# Fitting an antibody to an acidic helical surface

The site on this bacterial cell division protein poses an awkward chemical problem. Its helices display glutamates and aspartates around a tyrosine and a few aliphatic side chains, so an antibody must cover the nonpolar surface while accommodating carboxylates that are costly to strip of water.

Target sequence: MNQNNNKTLKNELEDLQYELSIVLEAMLLYAGVKREKLENAIEAYIDNIDNVLENSNKEGVDEILEVVEFLKNKYKDFFQ

Starting antibody Fv: VH: QVQLQESGPGLVKPSETLSLTCTVSGFIIGLYNHHWVRQAPGKGLEWLGVIDTDGDTYYNTPFTSRLTISVDTSKNQFSLKLSSVTAADTAVYYCARDLLIYLLHWGQGTLVTVSS VL: EIVLTQSPDFQSVTPKEKVTITCRASQSISKLLHWYQQKPDQSPKLLIKHISALESGIPSRFSGSGSGTDFTLTINSLEAEDAATYYCQQLTSFPSTFGQGTKLEIK

In silico complex, binder last:
């Protein structure tokens, strides 16, 4: 519509990207990831999510919980 | 562990194409955005461009007509080609991978000199 | 394009002093402002992400702050190993841009 609406939407998208990033980090920490392993766990999540979900029939939050449980089993040394 | 390593000719003649490869290991190359950054001797960092997970590229404005970034997933490599080089393109070239919108992993850099 | 202007370009500093480096953006940026340290003949190293979040393994004497167009990297009680060049980067929009750099040397 106009430049003010586009600038406001751009700012909201940037905030959302940041917020999703820190929510992922917080979720992994609450799931038991050691702080010194956090970036390793983020990488493991990214590397494995598509493979885990490819054969999954779960939806919504249960998709994410399934990925986290997979990480706990495969990357035990990342978790407390 | 995540590793990135630049490789390519250290000397390129003016008007030719500078071609570099970043070989990666420790991650699935197609799942991350891949950046090129350069640094002329004694100067600051200059962002060149990125290729995203969909294969879309975004280049810094001065380079849009000369720069090509590409990915070869079968070789675990992403590449930079810069055409029509001049002495001003002499720099250390870095490849980098982002993690959640910041550049956490960098290669060690490779110096490319443009000289006759 | 978002231009990042750092200040100062260069500073000679004494160990244990507080150092402040500023980064000013030509237009407002959200949280995607990062700080890097680069020592001679080395690759840049991420220090601070998202304005103020310290990267794992970075000493607590480093801190970041700011919002909008004005951002600050602070080193409390400078150590000799902190002699390096520091860059801010915005990754909010393409083209991504770096500040021109701030070089710190030890007196």

The structures and binding changes described here are computational predictions, not experimental observations. Numbering runs sequentially along each chain, without an antibody scheme. Antibody residues are marked heavy or light, and all others belong to the target. Each trial is compared with the parent sequence, meaning the best design so far.

## Trial 1: heavy L99Y

Heavy Leu99, in CDR-H3, rests against Glu39, Ile42 and Glu43. It seems from the prediction that the L99Y variant binds less strongly than the parent sequence, which stays. The variant cannot be placed reliably on the target, but a rigid phenol ring may be too bulky for the space leucine occupies.

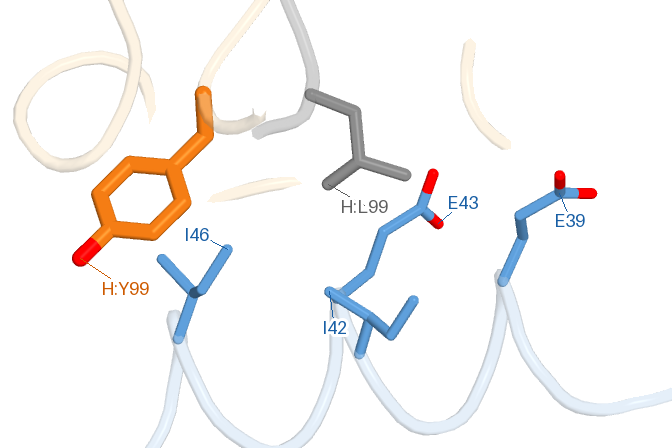
Heavy L99Y laid onto the earlier pose, with the old side chain gray, the new one orange, and target Glu39, Ile42, Glu43 and Ile46 blue. Each close-up shows one of several predicted models, with close polar atoms joined by dashes; some don't hold up in repeat predictions, and the text doesn't count them.

## Trial 2: light L32F

Light Leu32, in CDR-L1, leans on Tyr18. Provided L32F is present, the antibody's hold is predicted to tighten, and this variant becomes the parent sequence. Phenylalanine keeps Tyr18 and also reaches Gln17, although heavy Leu100 loses touch with Leu24. The broad ring probably covers this stretch of helix more completely.

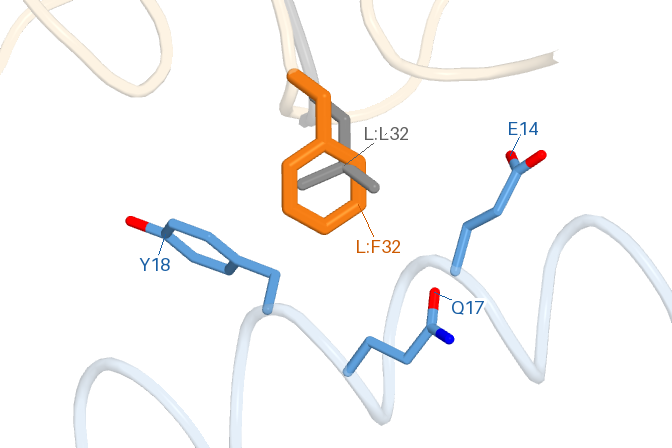
Light L32F beside target Glu14, Gln17 and Tyr18.

## Trial 3: heavy L99Y/light K31V

Tyrosine again replaces heavy Leu99 against Glu39, Ile42 and Glu43, while valine replaces light Lys31, a CDR-L1 residue lying along Tyr18. The variant probably binds far less strongly, by the prediction, and is dropped. No dependable pose emerges. The loss exceeds that for heavy L99Y alone, hinting that valine adds a cost, though the parent sequence also differs.

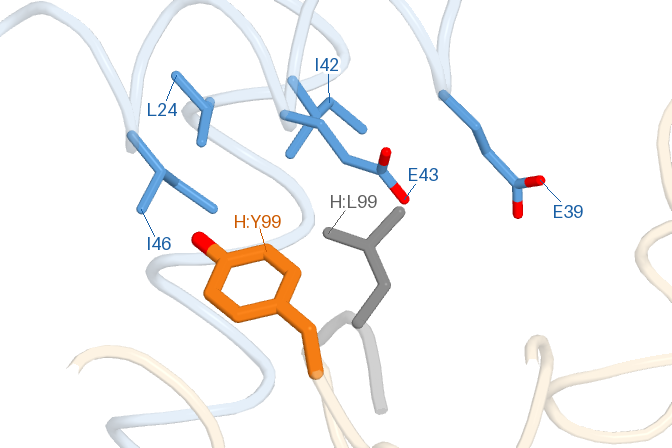
Heavy L99Y among target Leu24, Glu39, Ile42, Glu43 and Ile46.

## Trial 4: heavy R97S/light E55R

Heavy Arg97 in CDR-H3 forms a salt bridge with Glu43, whereas light Glu55 in CDR-L2 sits near the like-charged Glu39. In the model, this variant seems to bind less strongly than the parent sequence, so neither mutation is kept.

Serine makes no lasting contact, and the new arginine only grazes Glu39. Some neighbors gain contacts, but heavy Tyr32 loses Ile46 and its hydrogen bond to Asp47. Losing the salt bridge plausibly outweighs any relief of repulsion, although the mutations cannot be separated here.

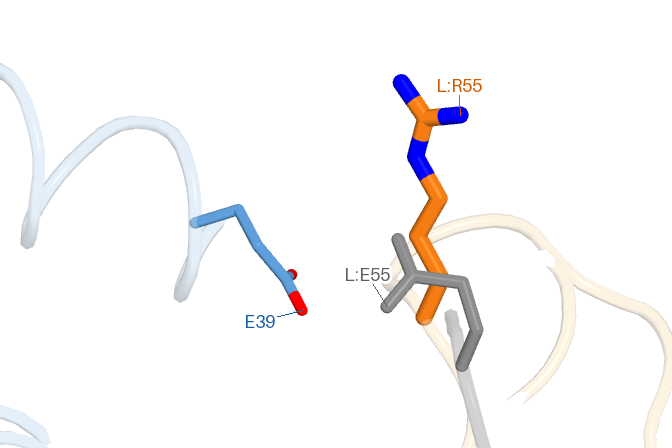
Light E55R near target Glu39.

## Trial 5: heavy I28N/Y32N

In CDR-H1, heavy Ile28 just brushes Asp47, while heavy Tyr32 lies against Ile46 and hydrogen-bonds to Asp47 and the Glu43 backbone. With both asparagines present, the hold is expected to loosen greatly, and the parent sequence stands. The pose is unresolved. Removing the well-connected tyrosine is the natural suspect, but either mutation could contribute.

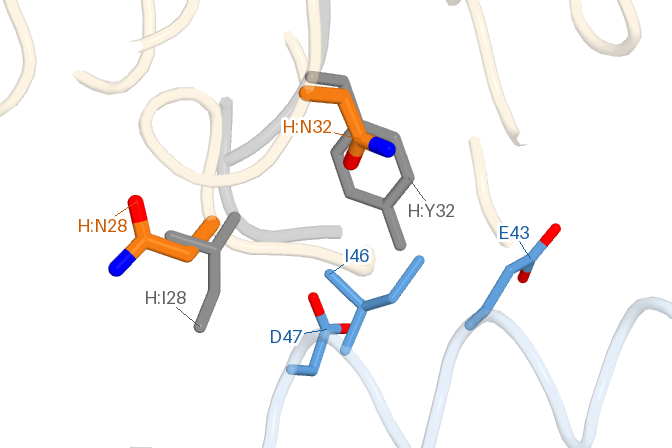
Heavy I28N/Y32N with target Glu43, Ile46 and Asp47.

## Trial 6: light K31N

Light Lys31, which flanks Tyr18, now changes alone. The K31N variant is predicted to bind much less strongly and is set aside. There is no trustworthy geometry to inspect, but lysine's long methylene chain may give the ring a surface that asparagine cannot, and its charge may suit the acidic surroundings.

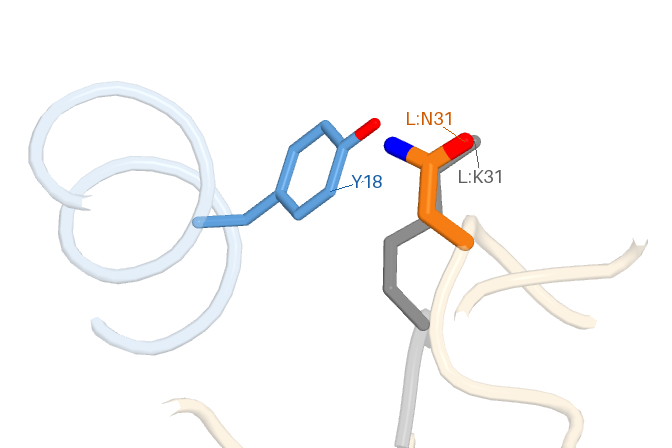
Light K31N next to target Tyr18.

## Trial 7: heavy L99Y/light H50Q

Heavy Leu99 meets Glu39, Ile42 and Glu43, and light His50 in CDR-L2 meets Tyr18. It seems from the calculation that the double mutant binds far less strongly than the parent sequence, which is retained. Its placement is uncertain. Glutamine may weaken the packing around Tyr18, but it comes with a tyrosine already disfavored on its own.

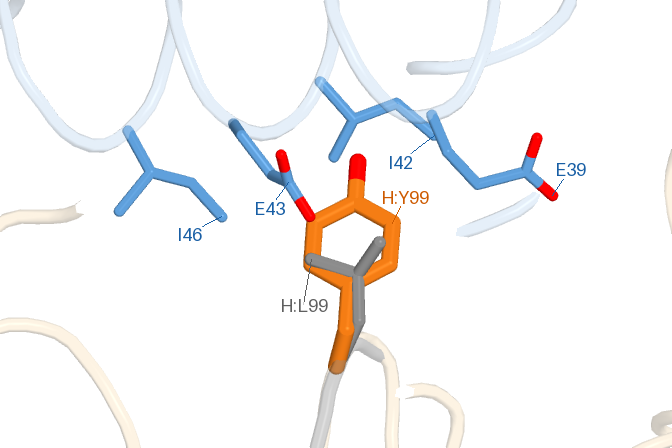
Heavy L99Y laid onto the earlier pose, with target Glu39, Ile42, Glu43 and Ile46.

## Trial 8: heavy Y32S/light K31L

Heavy Tyr32 engages Glu43, Ile46 and Asp47, and light Lys31 borders Tyr18. Once both are replaced, the modelled hold loosens sharply, and the pair is discarded. No convincing pose is found. Serine lacks tyrosine's reach and leucine lacks lysine's charge, so either could be responsible.

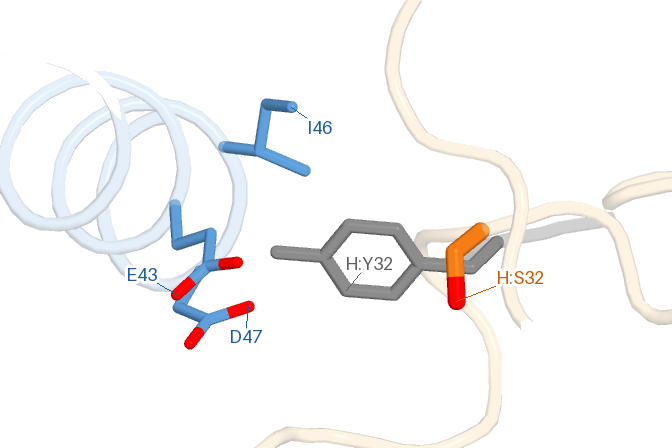
Heavy Y32S laid onto the earlier pose, beside target Glu43, Ile46 and Asp47.

## Trial 9: heavy L100V/light S56K

Heavy Leu100 in CDR-H3 spans Ser21, Glu25 and Ile42, while light Ser56 in CDR-L2 skims Arg35, Glu36 and Glu39. The variant probably binds far more weakly, as computed, and is not kept. Its structure is unsettled. The shorter valine may fail to bridge the helices, though a cost from lysine cannot be excluded.

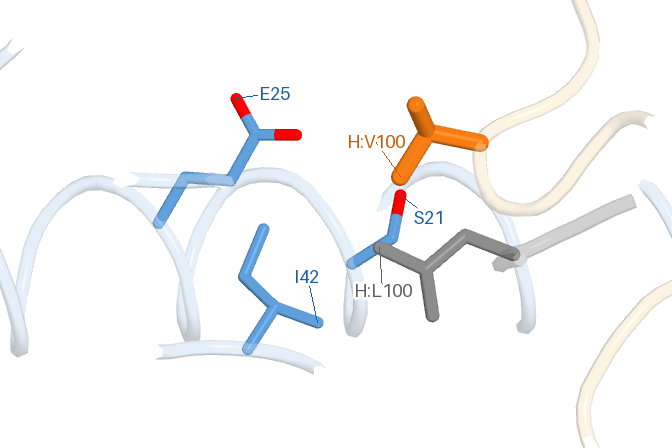
Heavy L100V with target Ser21, Glu25 and Ile42.

## Trial 10: heavy R97Y

Heavy Arg97 both lies against Glu43 and pairs with its charge. The R97Y variant appears, in the prediction, to bind much less strongly than the parent sequence, so arginine stays. Although no reliable pose results, this single mutation supports the inference that the position needs a long, positively charged side chain.

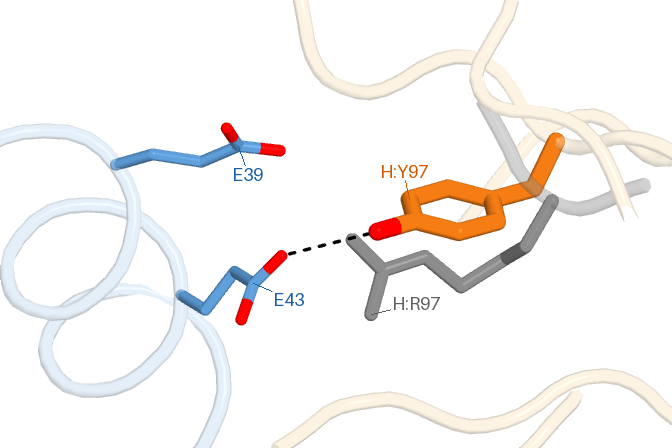
Heavy R97Y near target Glu39 and Glu43.

## Trial 11: heavy I28R

Heavy Ile28 makes only glancing contact with Asp47. Provided I28R is present, the hold is expected to stay about the same, and the parent sequence is unchanged. Arginine hydrogen-bonds to the Asp47 backbone. At the rim of the interface, that bond may merely replace one to water.

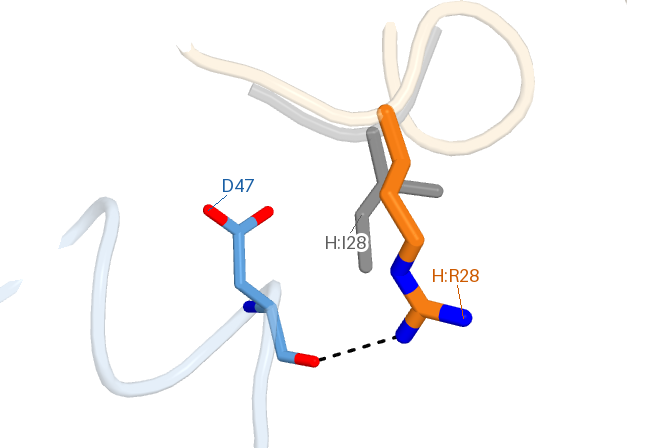
Heavy I28R beside target Asp47.

## Trial 12: light F32G

Light Phe32 covers Gln17 and Tyr18. The F32G variant is computed to bind far less strongly and is rejected. It has no well-defined pose. Removing the side chain presumably leaves a gap over the helix and may also make the loop more mobile.

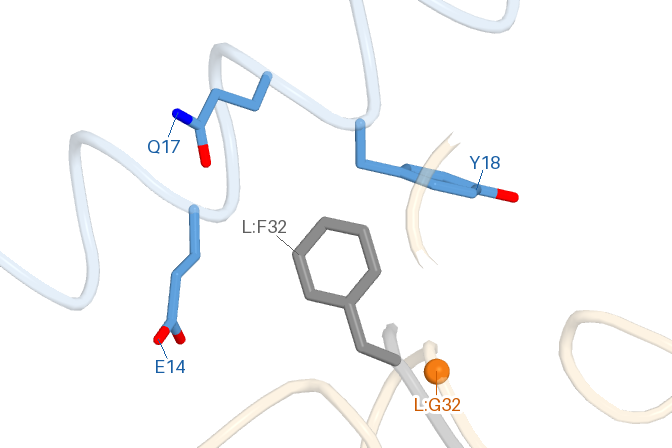
Light F32G with target Glu14, Gln17 and Tyr18.

## Trial 13: light F32M

Methionine now replaces the same ring over Gln17 and Tyr18. It seems that the modelled F32M variant binds less strongly than the parent sequence, so phenylalanine remains. Like the original leucine, methionine touches Tyr18 but misses Gln17, suggesting that the ring's breadth matters beyond simple hydrophobicity.

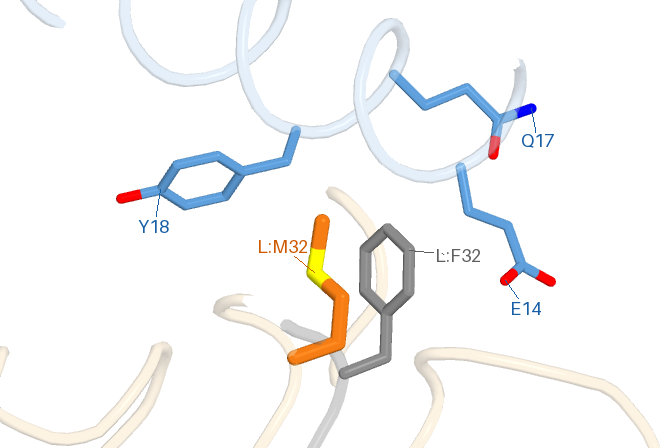
Light F32M with target Glu14, Gln17 and Tyr18.

## Trial 14: heavy L31N

Heavy Leu31 in CDR-H1 sits against Ile46 and Asp47. With L31N present, the hold is predicted to tighten greatly, and the mutation joins light L32F in the parent sequence.

Asparagine keeps the Ile46 contact and hydrogen-bonds to Asp47. That aspartate also gains a hydrogen bond from the heavy Ile28 backbone and packing from heavy Tyr32, while heavy Tyr102 bonds to Glu39. An amide probably serves the carboxylate better than a hydrocarbon does, letting the loop settle around it.

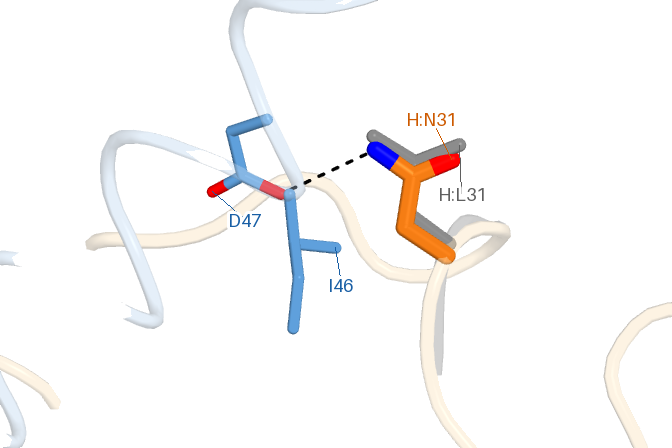
Heavy L31N against target Ile46 and Asp47.

## Trial 15: heavy L104R

Heavy Leu104 in CDR-H3 presses against Glu39. The L104R variant probably binds far less strongly, according to the model, and is not carried forward.

Arginine nevertheless forms salt bridges with Glu39 and Glu43, and light Lys31 pairs with Asp15. Meanwhile, heavy Ile28 loses its backbone bond to Asp47, and heavy Tyr32 loses Ile46 and its bond to the Glu43 backbone. The new ion pairs may come at the price of unseating CDR-H1.

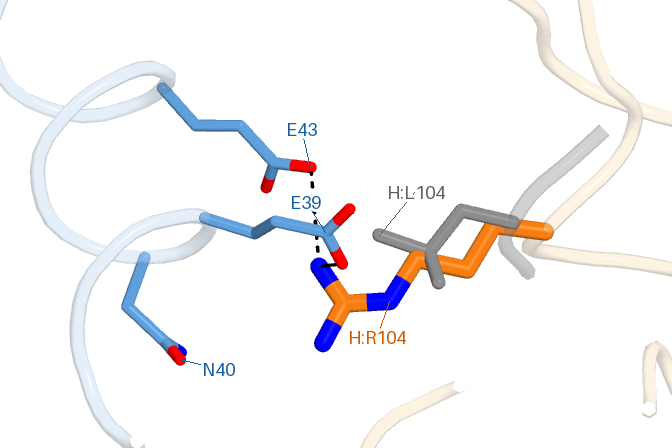
Heavy L104R among target Glu39, Asn40 and Glu43.

## Trial 16: light S56R

Light Ser56 now only grazes Glu36, in a target loop. The S56R variant seems, as modelled, to bind about as strongly as the parent sequence, which stays. Arginine lies along Glu36 and hydrogen-bonds to its backbone and to Asn40. The cost of ordering and desolvating a flexible side chain may cancel those gains.

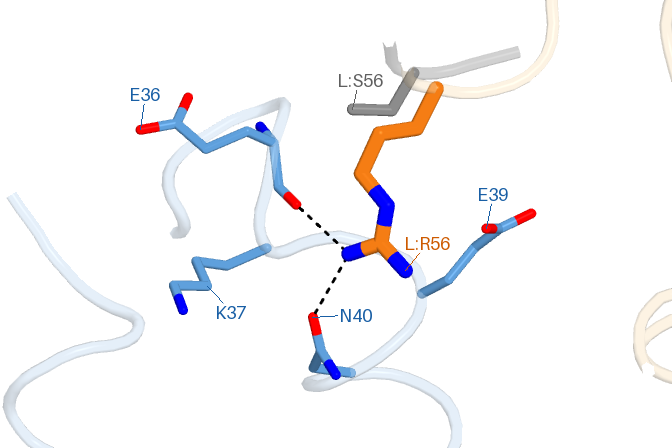
Light S56R with target Glu36, Lys37, Glu39 and Asn40.

## Trial 17: heavy R97E/light F32V

Heavy Arg97 pairs with Glu43, and light Phe32 lies over Gln17 and Tyr18. Given both mutations, the predicted hold loosens greatly, and neither is kept. Neither new side chain maintains contact with the target, and heavy Tyr102 shifts from Glu39 to Glu25. Charge reversal and loss of the ring probably both contribute, since each position is sensitive when changed alone.

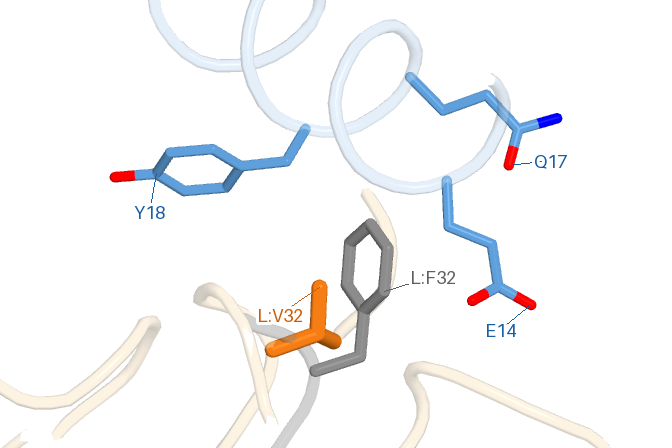
Light F32V near target Glu14, Gln17 and Tyr18.

## Trial 18: light E55M/S56Y

Light Glu55 faces the like charge of Glu39, and light Ser56 scarcely reaches Glu36. The E55M/S56Y variant is predicted to bind more strongly and becomes the parent sequence.

Methionine nestles against Glu39, tyrosine covers Arg35 and Glu36, and light Lys49 gains a salt bridge to Glu25. In exchange, heavy Leu100 loses Glu25 and heavy Tyr102 loses Glu39. Relieved repulsion and added packing are both plausible causes, and neither mutation is tested alone.

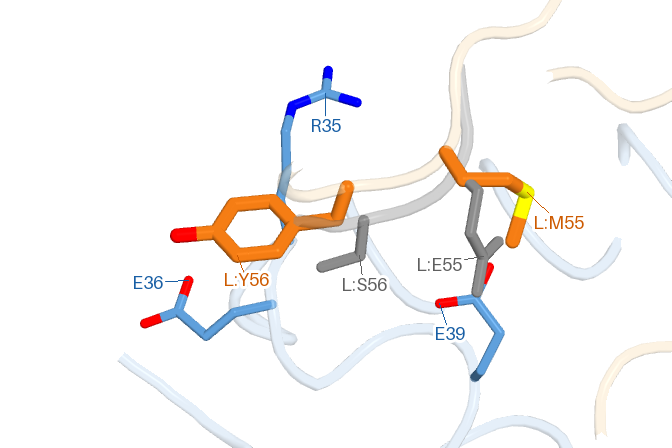
Light E55M/S56Y beside target Arg35, Glu36 and Glu39.

## What the target asks of a binder

The best design overall carries heavy L31N and light L32F/E55M/S56Y. It is predicted to bind far more strongly than the start, with a confidently modelled interface.

Final sequence: VH: QVQLQESGPGLVKPSETLSLTCTVSGFIIGNYNHHWVRQAPGKGLEWLGVIDTDGDTYYNTPFTSRLTISVDTSKNQFSLKLSSVTAADTAVYYCARDLLIYLLHWGQGTLVTVSS VL: EIVLTQSPDFQSVTPKEKVTITCRASQSISKFLHWYQQKPDQSPKLLIKHISALMYGIPSRFSGSGSGTDFTLTINSLEAEDAATYYCQQLTSFPSTFGQGTKLEIK

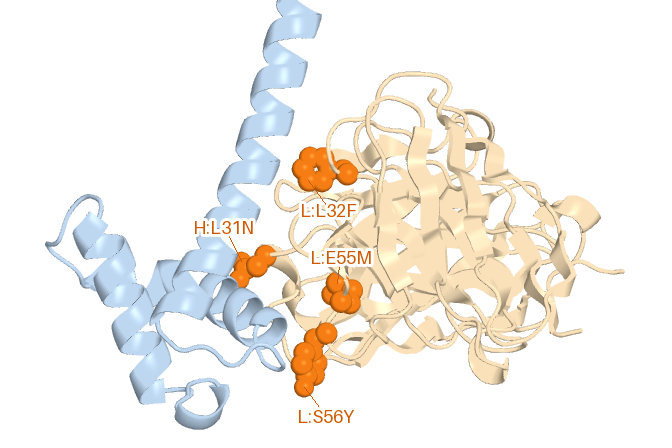
The whole final complex, with the target pale blue, the antibody pale orange, and side chains that differ from the start as orange spheres.

Around Gln17 and Tyr18, the predictions favor a broad aromatic ring at light 32, with lysine at light 31 and the retained light His50 alongside. On the helix running from Glu39 to Asp47, they favor heavy Arg97 paired with Glu43, leucines at heavy 99 and 104, and a small hydrogen-bonding amide at heavy 31 facing Asp47. Heavy Tyr32 and heavy Leu100 look worth keeping, and uncharged packing side chains are favored at light 55 and 56, although that evidence comes from paired mutations.

The predictions disfavor a bulky ring at heavy 99, a smaller side chain at light 32, and replacement of heavy Arg97 or light Lys31. Despite the acidic surface, they also give no general reward for positive charge: added arginine changes little at heavy 28 or light 56 and is strongly disfavored at heavy 104. They favor side chains that suit their immediate neighbors while leaving the surrounding loops seated.